User: The target is a cupin domain-containing protein from Rhodanobacteraceae.

Target sequence: MTAAMLVMGSAGAQDAPSAAPQAKRTVLDTHDQSGVPGKEIVIGTAELPAGAVIGWHSHEGDESGYVLRGNLVLKTRGKPDQLLKAGDHFFNERGAVHSLAAAPGSEGGAALSTWIVDKGKPLAQPAR

Starting minibinder sequence: MITPVEYIRLLRAAGFPAERLAELAEKYIYQADRASMNGNSSPEAQRIYDELMELLFELEEEQ

Here is the predicted structure of the unmutated complex.
Amino acid sequence: MTAAMLVMGSAGAQDAPSAAPQAKRTVLDTHDQSGVPGKEIVIGTAELPAGAVIGWHSHEGDESGYVLRGNLVLKTRGKPDQLLKAGDHFFNERGAVHSLAAAPGSEGGAALSTWIVDKGKPLAQPAR
Amino acid sequence: MITPVEYIRLLRAAGFPAERLAELAEKYIYQADRASMNGNSSPEAQRIYDELMELLFELEEEQ
């Protein structure tokens, strides 16, 4: 499920206003990686209210993350789901297709991530 | 004012190649990444970002 406003109703059968909670993704800063041409270091946060999902995606480099507050679920293709709470950390290698969501039944949470990724590309690439 | 998604969809309807439109979508997404550094991360900006991600996915499947 994307963080977009919709995705609830069935196509063609019903129109309902979307009230789906939306993840807030913020890039805080970027720097060229010292000594490594073509790479940048990115730091950012994701805030996920109850029910929010950052849909399936990958990165053109590694991500190292830390849960700032709350309860989240990290889903990664080919791996068991990871239940995460404040103080936990996680890692997504280049190309790993993953999704981060508010844990079901929780108030959600937030994570801080640092990426080392190819410069000039979107931080996230769509995937499924 | 036309949105980035609307602009790309108009070009697509006019027959522009999906590879070039995907590159354009990537540039818009990159700009959105940078805009959040400047405090421009409103709910509307997040929705536009999500729409661009979905559009990019569609364009890449056409290739």
């Amino acid at each position: 499920m994307t963080a977009a406003m919709l995705v609830m109703g069935s196509a063609g059968a019903q129109d309902a206003p979307s009230a789906a909670p939306q993840a807030k993704r913020t890039v805080l800063d970027t720097h060229d990686q010292s000594g490594v041409p073509g790479k940048e270091i990115v730091i950012g946060t994701a805030e996920l209210p109850a029910g929010a999902v950052i849909g399936w995606h990958s990165h053109e480099g590694d991500e190292s993350g830390y849960v700032l507050r709350g309860n989240l679920v990290l889903k990664t293709r080919g791996k068991p789901d990871q239940l995460l709470k404040a103080g936990d950390h996680f890692f997504n290698e280049r190309g790993a297709v993953h999704s981060l969501a508010a844990a079901p039944g929780s108030e959600g949470g937030a994570a801080l991530s640092t990426w080392i990724v190819d410069k000039g590309k979107p931080l996230a690439q769509p995937a499924r | 004012m036309i949105t980035p998604v609307e602009y790309i969809r108009l070009l697509r309807a006019a027959g522009f190649p999906a590879e070039r439109l995907a590159e354009l979508a990537e540039k818009y997404i990159y700009q959105a990444d940078r805009a959040s550094m400047n405090g421009n991360s409103s709910p509307e900006a997040q929705r536009i970002y999500d729409e661009l991600m979905e559009l990019l996915f569609e364009l890449e499947e056409e290739q």

Model: All structures and effects described here come from computational prediction, and none has been confirmed by experiment.

User: What does D33→R, in the binder's second helix, do?

Model: It is predicted to impair binding, so the starting design remains the running best. A short acidic side chain becomes a long basic one, but neither design can be placed reliably on the target, so no contact explains the loss.

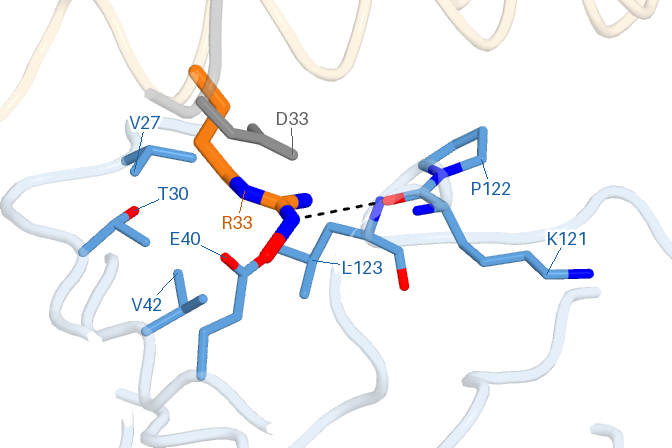
D33→R with the old binder overlaid on the new pose, showing the old side chain in gray, the new one in orange and target residues, including V27, P122 and L123, in blue. Throughout, dashed lines are the polar contacts of just the one model drawn; the description keeps to bonds found in a majority of the models.

User: What about I29→Y, on the same helix?

Model: Predicted binding is reduced relative to the start. Tyrosine puts a larger ring with a polar tip in place of a branched hydrocarbon. With the binder's position uncertain both before and after, the cause is unclear.

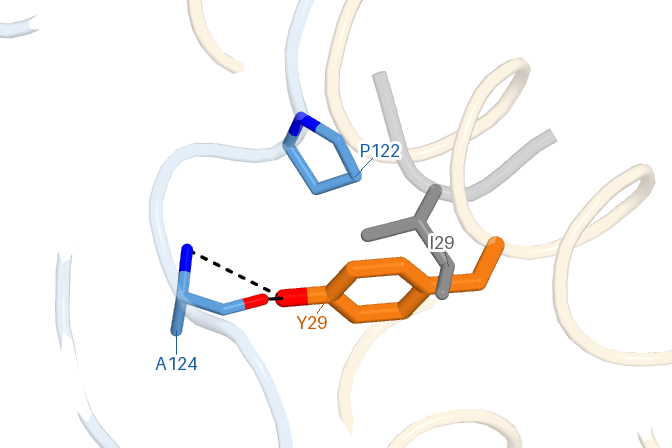
I29→Y with target residues P122 and A124.

User: And L56→M, in the third helix?

Model: This mutation is predicted to be deleterious. Methionine is hydrophobic like leucine, though unbranched and more flexible. There is still no dependable interface in which to compare them.

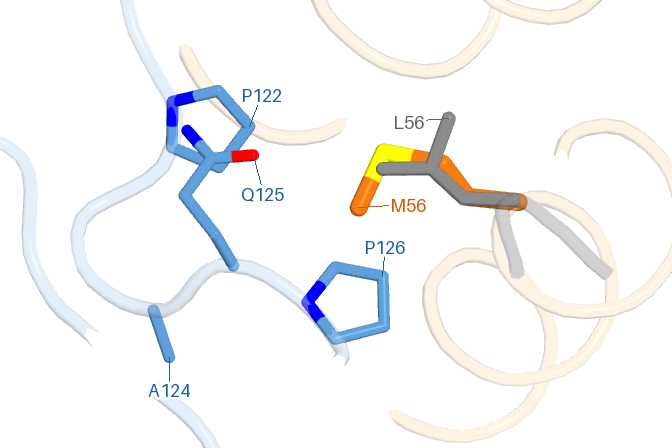
L56→M with target residues A124, Q125 and P126.

User: How does R34→P fare?

Model: It is predicted to destabilize the complex. Proline lacks the backbone NH that a helix uses for hydrogen bonding, so it may distort the binder's second helix. That inference rests on general chemistry, since the docking remains unresolved.

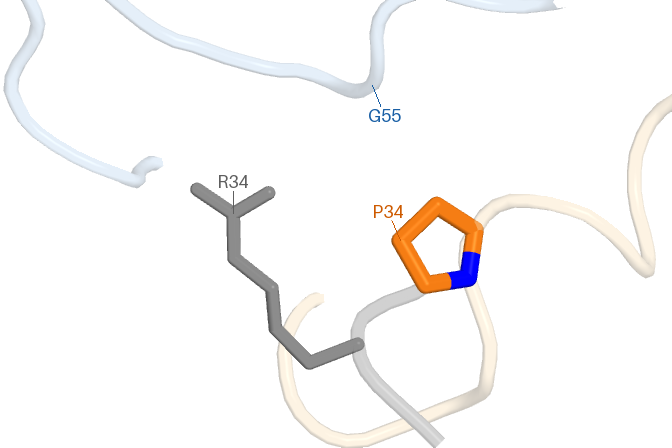
R34→P with target residue G55, the old binder overlaid on the new pose.

User: What happens with E54→S?

Model: Predicted binding is reduced, and the start is still the running best. Serine removes a negative charge from the third helix and favors helices less than glutamate does, but there are no trustworthy contacts to explain the result.

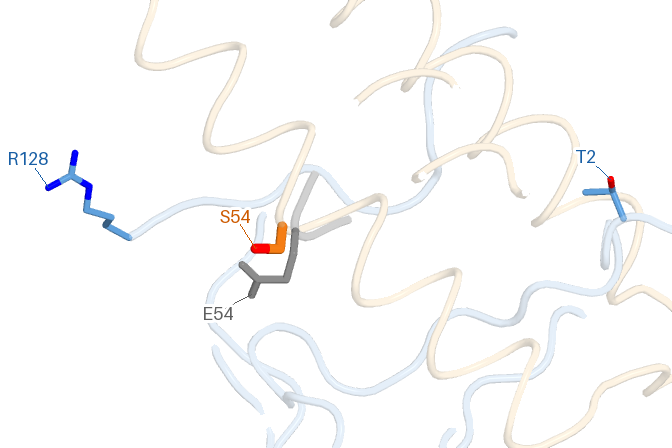
E54→S with target residues T2 and R128.

User: What about E26→R/D50→N?

Model: The pair is predicted to be advantageous, and this mutant becomes the running best. The binder now takes a well-defined position. Its R26, in the second helix, rests against target P122, while its N50, in the third, only grazes target Q22.

Together the mutations remove two negative charges and add a positive one, which may suit a target surface carrying K24, R25 and K121. Because they arrive together, neither can be credited alone.

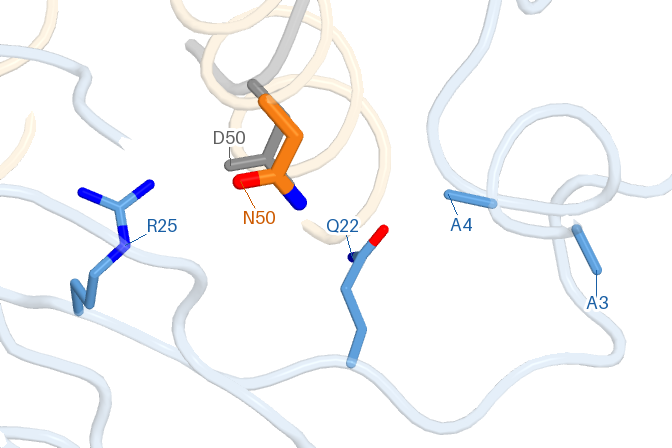
D50→N with target residues A3, A4, Q22 and R25.

User: What does D33→R do on this background?

Model: It is predicted to be severely damaging. In the running best, binder D33 hydrogen bonds to the backbone of target L123, whereas the mutant has no reliable placement. A carboxylate can accept a hydrogen bond from a backbone NH and an arginine side chain cannot, so an anchor is probably lost.

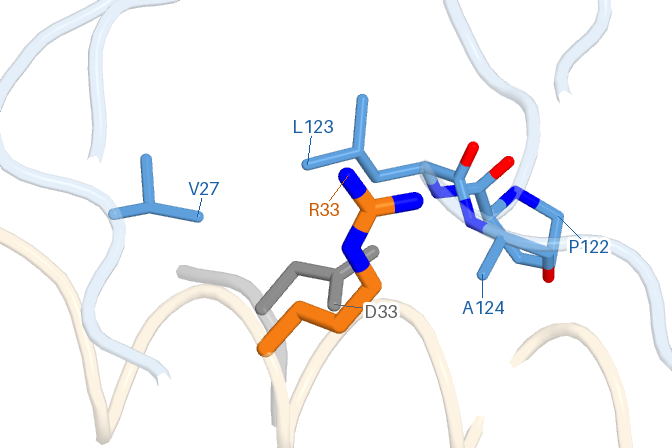
D33→R overlaid on the earlier pose, with target residues V27, P122, L123 and A124.

User: And E60→K, near the end of the third helix?

Model: It is predicted to be neutral and is not carried forward. Binder E60 hydrogen bonds to target Q125, while K60 bonds to the backbone of target P126. One polar contact appears to replace the other, suggesting that either charge is acceptable here.

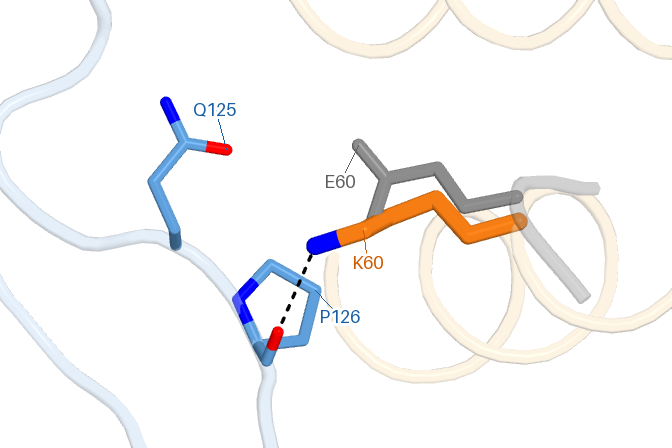
E60→K with target residues Q125 and P126.

User: How about R26→F?

Model: Predicted binding is sharply reduced. Binder R26 lies against target P122, but with phenylalanine the complex is no longer well defined. Aromatic rings often pair well with proline, so packing alone seems insufficient. Arginine's charge or flexibility may matter, which would also fit the uncertain docking with the original glutamate.

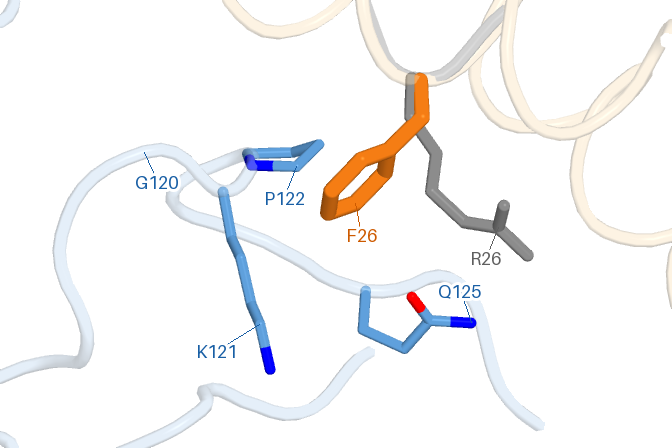
R26→F overlaid on the earlier pose, with target residues G120, K121 and P122.

User: What is the effect of D33→M?

Model: It is predicted to destabilize the complex greatly. The carboxylate that bonds to the backbone of target L123 is gone, and the binder's position becomes uncertain. Since uncharged methionine fares badly just as arginine does, the shared problem is probably the loss of a good hydrogen bond acceptor.

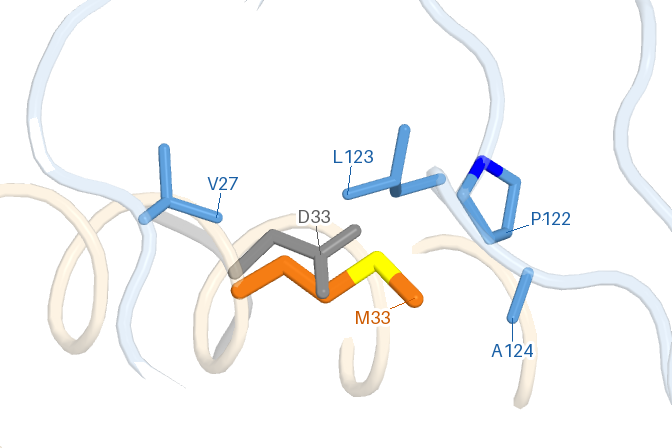
D33→M overlaid on the earlier pose, with target residues V27, P122, L123 and A124.

User: And S36→I, a turn further along that helix?

Model: This is predicted to be strongly deleterious. Binder S36 sits against target T26 and hydrogen bonds to the backbone of V27, both in a strand. The mutant has no dependable docking. Isoleucine removes the hydroxyl and adds branched bulk, either of which could prevent such a close approach.

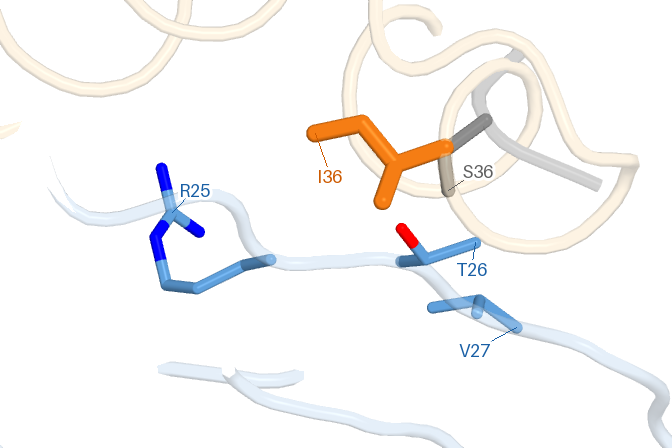
S36→I overlaid on the earlier pose, with target residues R25, T26 and V27.

User: What does S41→N do, in the loop between the second and third helices?

Model: It is predicted to improve binding and joins the running best. Serine only brushes target K24, R25 and T26, whereas asparagine lies against K24 and hydrogen bonds to T26. The longer side chain, with an amide that can both donate and accept, seems to span a gap that serine cannot.

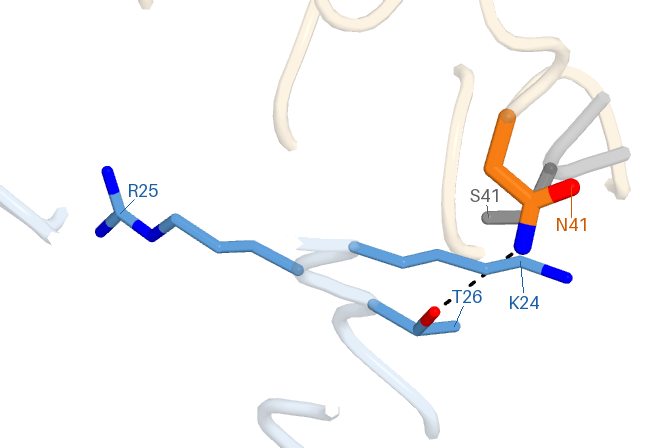
S41→N with target residues K24, R25 and T26.

User: What about P4→L/E60→L?

Model: The pair is predicted to be highly damaging and is dropped. Binder P4, in the first helix, has no consistent target contact, while E60 hydrogen bonds to target Q125. The mutant cannot be positioned reliably. Unlike glutamate or lysine, leucine offers no side-chain hydrogen bond at position 60, which may explain the loss, though an effect of P4→L cannot be excluded.

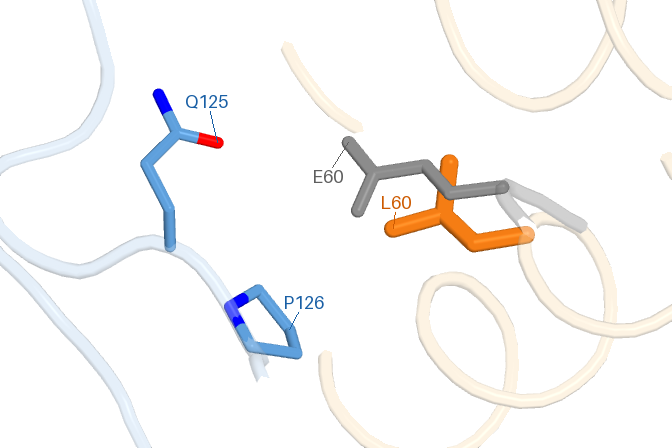
E60→L with target residues Q125 and P126.

User: How does Y30→I, in the second helix, fare?

Model: It is predicted to stabilize the complex, giving a new running best. Tyrosine contacts target G120 and K121, while isoleucine sits against K121 and P122. The binder also shifts, and its D33 gains a salt bridge with target R25. A more compact hydrophobic side chain may let the helix settle better along this loop, so part of the benefit could be indirect.

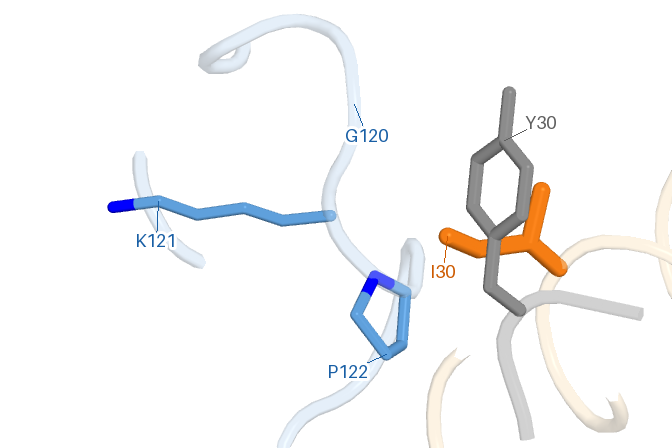
Y30→I with target residues G120, K121 and P122.

User: What does L56→M do on this background?

Model: Predicted binding is greatly reduced. Binder L56 presses against target P126, and with methionine the docking becomes uncertain. Leucine's branched shape probably fits the proline ring better than a flexible chain does, so hydrophobicity alone seems not to be enough.

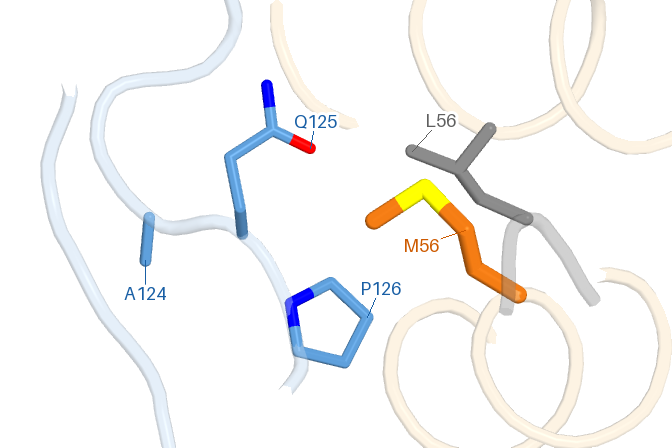
L56→M with target residues A124, Q125 and P126.

User: And F57→L, next to it?

Model: It is predicted to be beneficial and is kept in the running best. Both side chains contact target P126, A127 and R128, so the direct partners do not explain the gain. The binder shifts, however, and its E61 forms a salt bridge with target R128. The smaller leucine may preserve the packing while letting those charges meet.

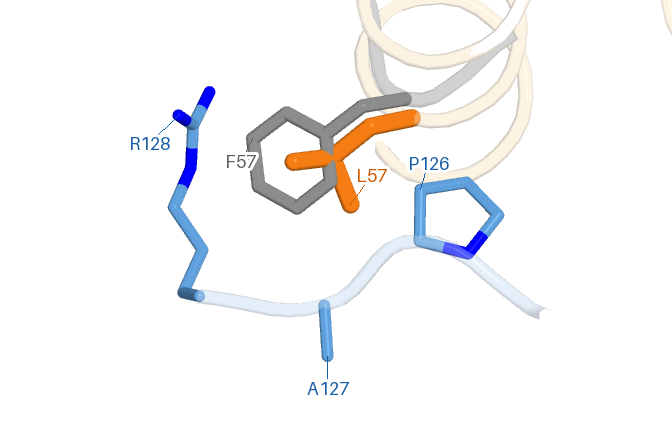
F57→L with target residues P126, A127 and R128.

User: What happens with D33→E?

Model: It is predicted to impair binding, so aspartate stays. Glutamate keeps the hydrogen bond to the backbone of target L123, adds one to that of A124, and lies against P122 and L123. As the binder moves, its R34 gains a salt bridge with target E40 and its S36 meets target T26, but its P43 backbone loses a hydrogen bond to target Q22.

The added contacts do not account for a loss. The extra methylene may push the binder into a less favorable overall position.

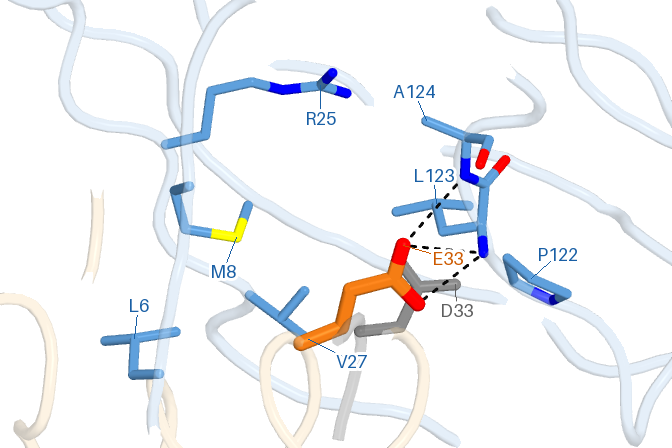
D33→E with target residues including R25, P122, L123 and A124.

User: Which design is best overall?

Model: The mutant carrying E26→R/Y30→I/S41→N/D50→N/F57→L, whose predicted binding is greatly improved over the start and whose interface is modelled with confidence.

Final sequence: MITPVEYIRLLRAAGFPAERLAELARKYIIQADRASMNGNNSPEAQRIYNELMELLLELEEEQ

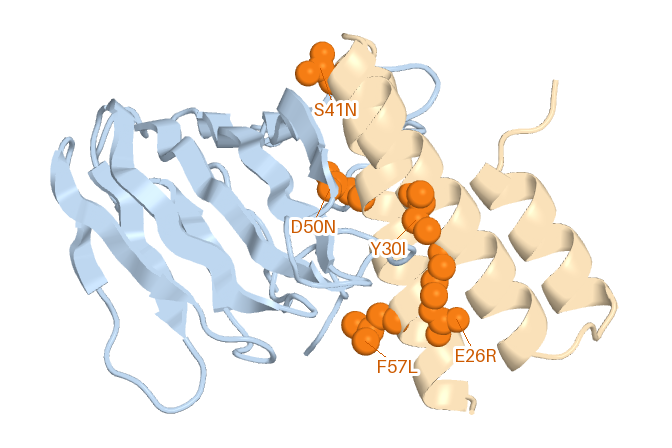
The whole final complex, with the target in pale blue, the binder in pale orange and side chains that differ from the start as orange spheres.

User: What does this target want from a binder?

Model: The predictions favor a binder that spans two target segments, Q22 to T30 and G120 to R128.

Along the first, they favor hydrogen bonds of suitable reach: from a small serine at binder position 36 to the backbone of target V27, and from asparagine at 41 to target T26. The binder's M37 backbone also pairs with target V27, and its Q46 and Y49 bond to target R25, though these three positions are untested.

Along the second, they favor a short acceptor, aspartate, at 33 for the backbone of target L123, with close packing around the prolines. Binder R26, I29 and I30 cover target P122, while M53, L56 and L57 cover target P126. Branched aliphatic side chains are preferred to the original aromatics at 30 and 57. Position 60 accepts glutamate or lysine, and binder E61 pairs with target R128.

The predictions argue against lengthening or removing the carboxylate at 33, phenylalanine at 26, isoleucine at 36 and methionine at 56. Less certainly, they disfavor proline within the second helix and a nonpolar residue at 60.